Target, a single-stranded DNA-binding protein from Betaproteobacteria: MAASVNEVRLIGNIGRTPELNYLPSGMPVVDLSVATTSRRKEKETGDRLEKTQWHRVVFYGNTALAVAEYATKSRQVYIEGEIDYDSYEKSGVTHYVTKIFGRSFQLLGPTPAAARGEAPAGGYDQGDDIPG

Starting design, a 78-residue minibinder: SKDSPEYREQVDDLVERNSELMYMMYSDIKREQPSLSYDEIKEEYSKGFIRHMKENRGITDEGLLREVIDRMFDGLQQ

The site has two main patches. Target residues R16 to P24, a strand and its flanking loops, face the binder's first and second helices. Target D86 to K99, together with R56, face mostly helix 1, with helix 3 reaching S91. All structures and outcomes here come from modelling, and none has been checked by experiment. Every swap is made in the binder and compared with the working design, meaning the best one so far.

H52->G, in helix 2, is predicted to bind more tightly. The histidine lies against target L20 and hydrogen-bonds to its backbone, whereas glycine only grazes target L20 and Y22. Binder Y23 also loses a hydrogen bond to target K90, but new ones join the binder's F49 backbone to target N21 and binder E55 to target Y22. Removing the side chain probably lets the helix settle against the strand. This becomes the working design.

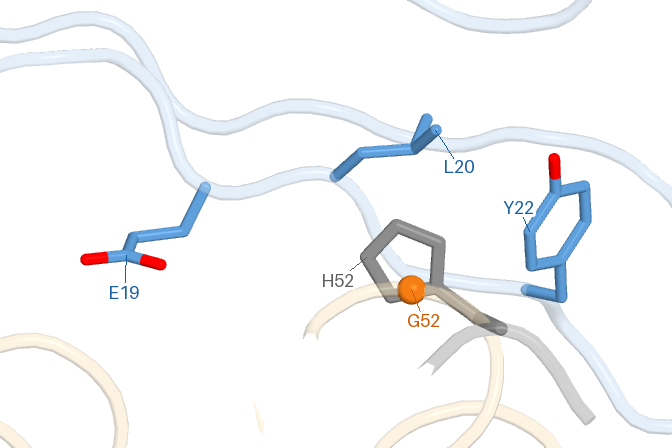
H52->G beside target E19, L20 and Y22, with the old side chain in gray, the new residue in orange and target residues in blue. Here and below, any dashes link polar atoms that lie close in one sampled model; a bond that most other predictions lack is treated as absent in the text.

In helix 1, S27->D is expected to help. Both residues rest on target Y88, but serine hydrogen-bonds to the target backbone at S87, and aspartate at E89. A carboxylate is a good acceptor for a backbone NH, so it may anchor this strand better. D27 is carried forward with G52.

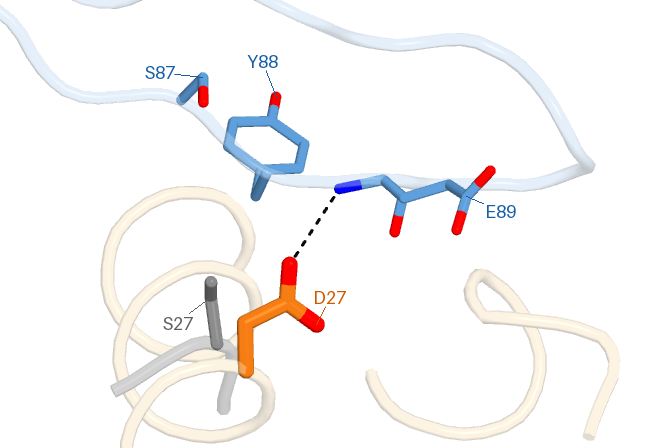
S27->D with target S87, Y88 and E89.

The M24->H design is predicted to bind more weakly. From helix 1, methionine fits among target D86, Y88 and V97. Histidine keeps the latter two and hydrogen-bonds to target R56, while binder E20 leaves target V97 and binder N56 loses its bonds to the target backbone at L20 and A68. A flexible, nonpolar chain seems to suit this spot better than a polar ring, and M24 stays.

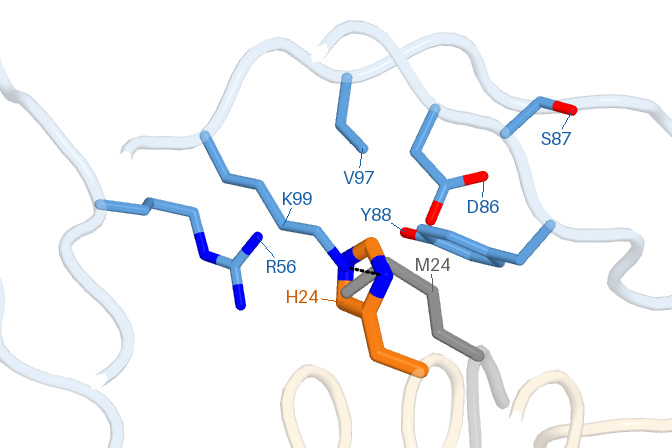
M24->H among target R56, D86, Y88, V97 and K99.

Y45->F is predicted to be very damaging. This helix 2 tyrosine hydrogen-bonds to target N21, and phenylalanine, lacking only the hydroxyl, finds no lasting contact. Binder E20 also slips off target V97. The hydroxyl appears to be an important anchor, so tyrosine is retained.

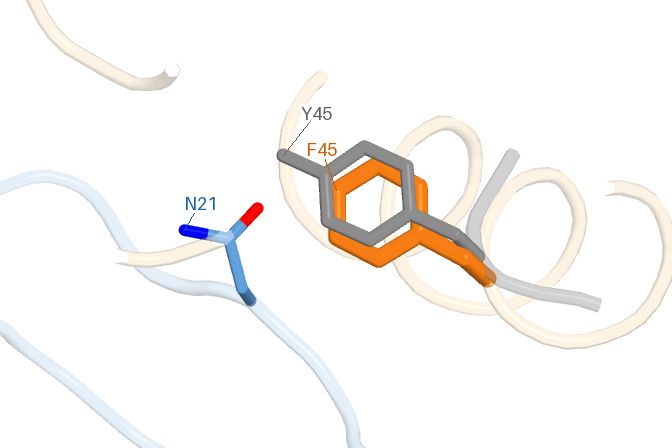
Y45->F next to target N21.

With G48->I, the design is predicted to bind far worse. Glycine in helix 2 just brushes target N21 and Y22, and with isoleucine the binder cannot be placed reliably. There are no new contacts to read, but a branched side chain plausibly lacks room so near the strand. The swap is dropped.

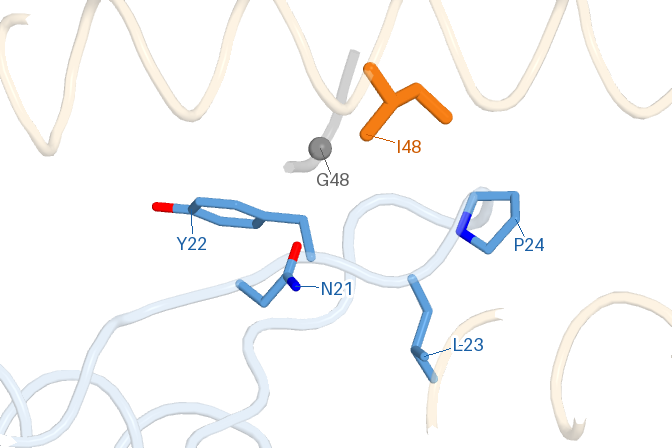
G48->I alongside target N21, Y22, L23 and P24.

N18->Y, in helix 1, is expected to hurt badly. Asparagine makes only glancing contact with target E19, and the tyrosine design has no trustworthy bound arrangement. The large ring may crowd the strand, although the contacts cannot confirm this. N18 remains.

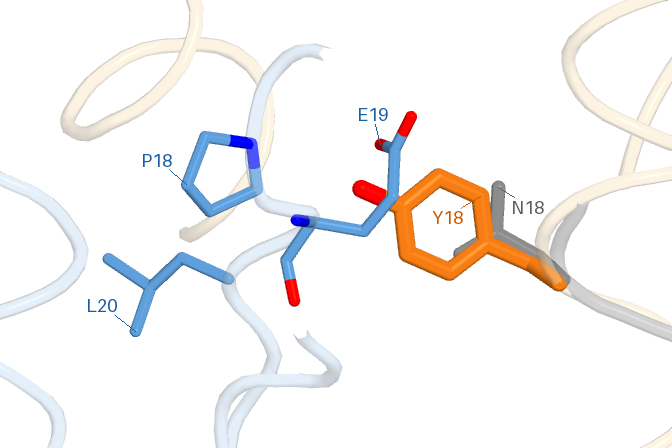
N18->Y laid onto the working design's pose, near target P18, E19 and L20.

Swapping D27->V gives a design predicted to bind much more weakly. Valine still touches target Y88, but its side chain cannot hydrogen-bond to the E89 backbone. Along helix 1, binder R17, E20 and M24 lose packing against target E19, Y88 and D86, respectively. New backbone bonds from binder G75 and Q77 to target S91 and E89 do not compensate. Since serine and aspartate both bond to the target backbone, that ability probably matters here, and D27 is kept.

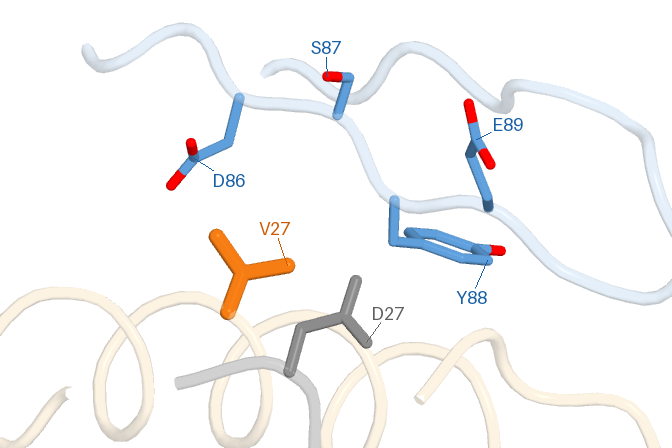
D27->V with target D86, S87, Y88 and E89.

M53->K, in helix 2, is predicted to be advantageous. Where methionine simply leans on target E19, lysine forms a salt bridge with it. Lysine also hydrogen-bonds to the backbone of target L20, while binder N56 gives up its bond there. A similarly long chain with a positive tip is likely a better match for the acidic neighbor. K53 joins G52 and D27 in the working design.

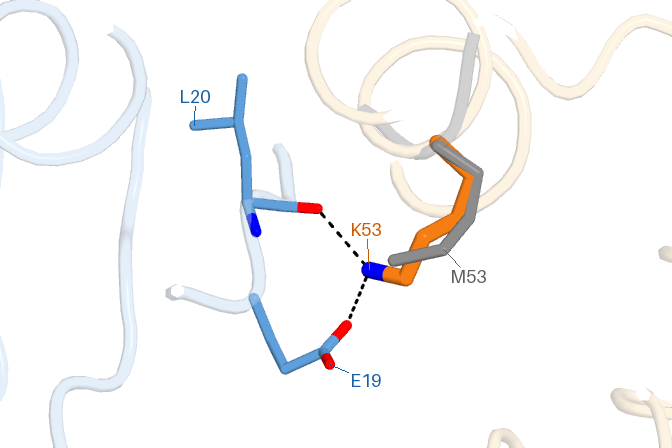
M53->K beside target E19 and L20.

For G48->M, predicted binding is far weaker. Methionine reaches target Y22 and P24, and contacts appear elsewhere, including a hydrogen bond from binder K53 to target N21. However, binder E44 and R51 come away from target P24 and Y22, and binder K53 loses its bond to the target L20 backbone. Together with the isoleucine result, this suggests that bulk here disturbs how helix 2 sits, even when it adds contacts. Glycine stays.

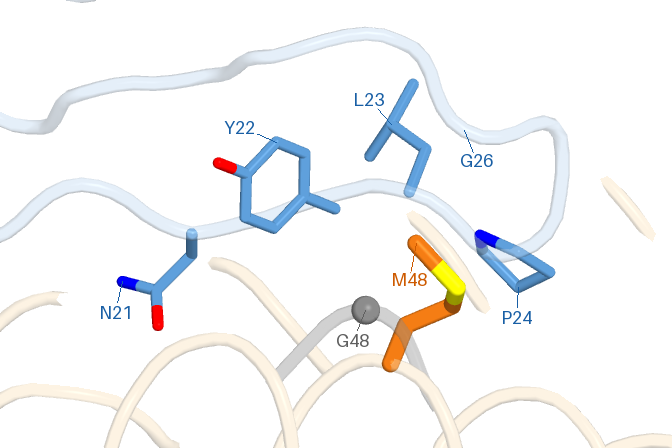
G48->M near target N21, Y22, L23, P24 and G26.

L21->F is predicted to be tolerated, with binding about the same. Leucine in helix 1 scarcely reaches target D31, while phenylalanine lies against target V29, D31 and V58, and binder M24 gains contact with target R56. The contacts do not explain why this extra packing brings no benefit. The working design keeps leucine.

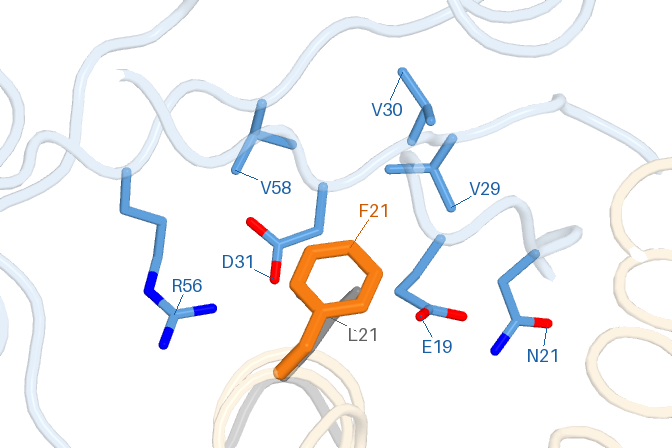
L21->F among target residues including V29, D31, R56 and V58.

I29->M leaves predicted binding essentially unchanged. Either side chain extends from helix 1 onto target P24, and binder N56 trades a backbone partner, target A68, for target P18. The proline ring seems to accept either nonpolar neighbor, and the swap is not adopted.

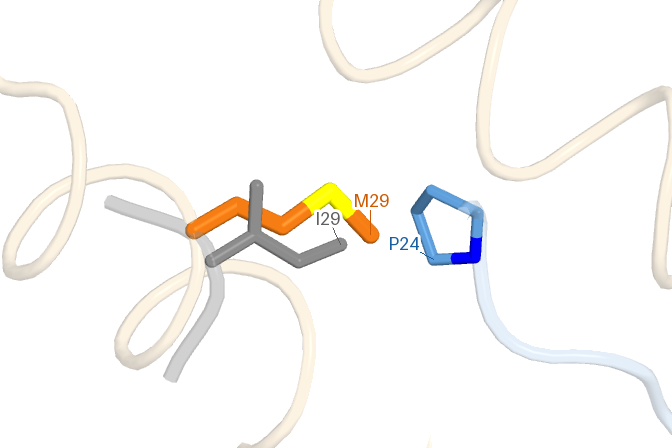
I29->M next to target P24.

Q33->M, in a binder loop, is expected neither to help nor to hurt. Glutamine has no persistent partner, whereas methionine meets target P24. Binder I29 and E44 already touch that proline, so further cover may add little. Q33 is left in place.

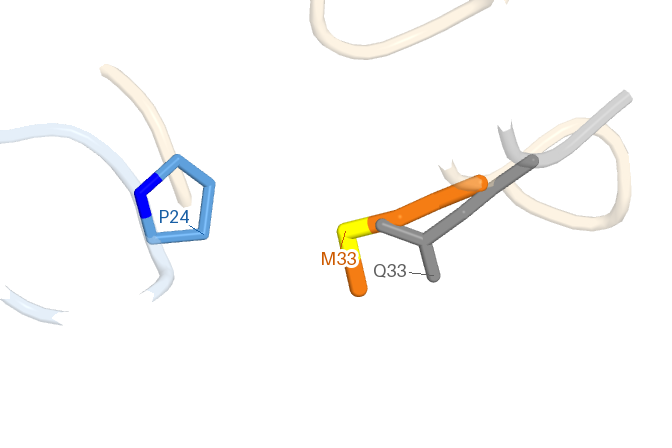
Q33->M with target P24.

The G52->H design is predicted to bind far worse. Glycine's light touch on target L20 and Y22 gives way to a complex that cannot be modelled with confidence. This supports the idea that helix 2 needs clearance here. The starting design does accommodate histidine, so its cost may depend on other residues, such as the adjacent binder K53. G52 is retained.

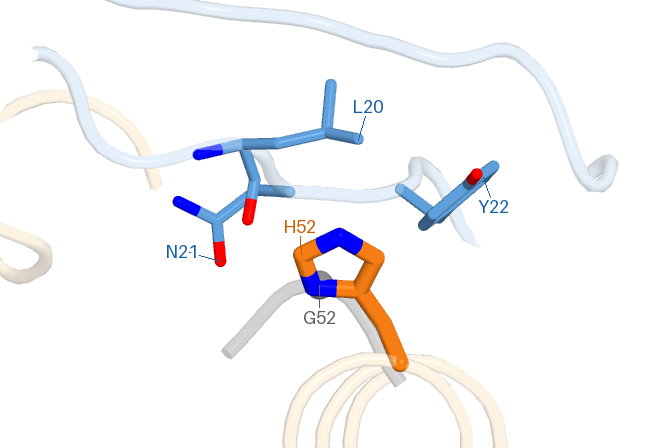
G52->H alongside target L20, N21 and Y22.

In helix 3, L76->H is predicted to bind about as well as the working design. Histidine preserves leucine's contact with target K90, hydrogen-bonds to the target E89 backbone and adds a backbone-mediated bond with target S91. Near the chain's end, such bonds may merely replace bonds to water. Leucine stays.

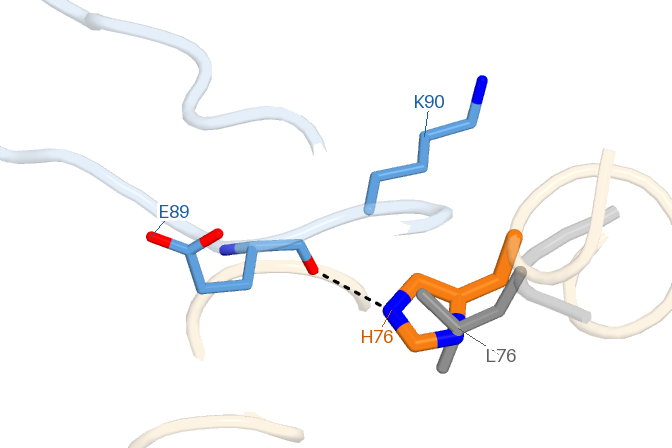
L76->H beside target E89 and K90.

L14->I is predicted to be neutral. Leucine only skims target E19, and isoleucine makes no stable contact, so there is apparently little to lose. The working design is unchanged.

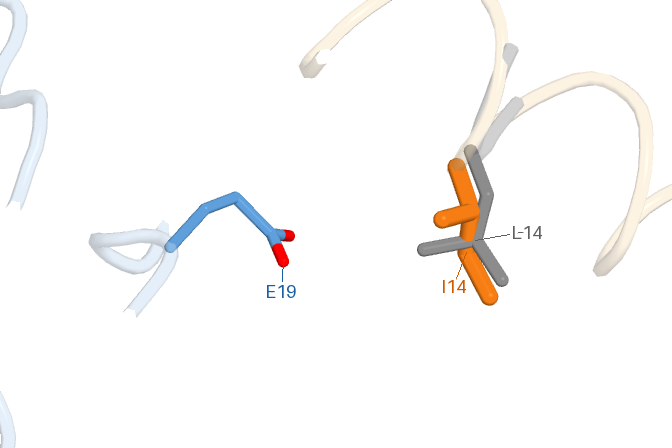
L14->I near target E19.

With L14->K, expected binding also stays about level. Lysine turns the faint contact with target E19 into a salt bridge, but binder K53 and R57 lose theirs to the same glutamate. Although binder N56 and R57 gain bonds to the target backbone, the new charge seems mainly to displace existing partners. The swap is not kept.

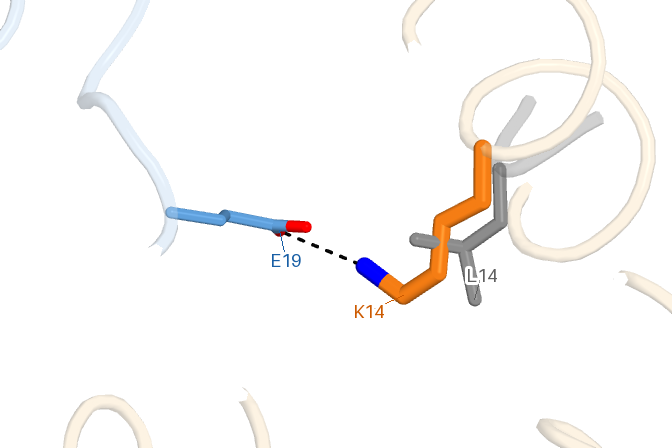
L14->K near target E19.

The best design overall is H52->G + S27->D + M53->K, which has a confidently modelled interface and is predicted to bind far more tightly than the start.

Its sequence: SKDSPEYREQVDDLVERNSELMYMMYDDIKREQPSLSYDEIKEEYSKGFIRGKKENRGITDEGLLREVIDRMFDGLQQ

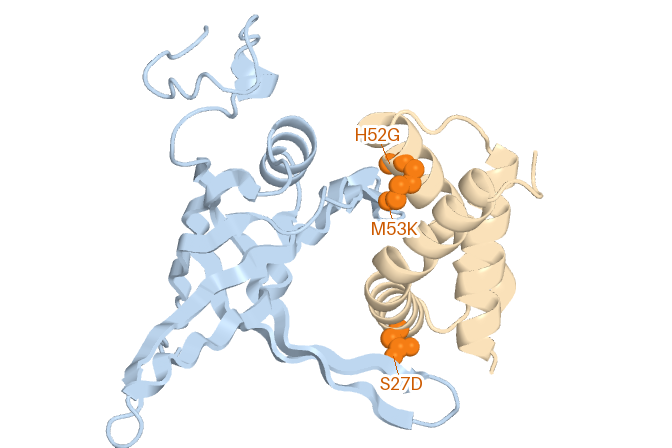
The whole final complex, with the target in pale blue, the binder in pale orange and side chains that differ from the start as orange spheres.

Along target E19 to P24, the predictions favor a helix that lies close and makes well-placed polar contacts. On the binder, that means glycine at 48 and 52, a tyrosine hydroxyl at 45 for target N21, and lysine at 53 for target E19 and the L20 backbone. Around target Y88, they favor flexible, nonpolar methionine at binder position 24 and a hydrogen-bonding side chain at 27, where aspartate does best of those tried. Binder E20 pairs with target R56, and binder R17 and R57 with target E19, though no swap tests these positions.

The predictions argue against bulk at binder positions 18, 48 and 52, histidine at 24, and removing the hydrogen-bonding groups at 27 and 45. They show no clear reward for extra packing at 21 or 33, extra hydrogen bonds at 76, or another positive charge competing for target E19.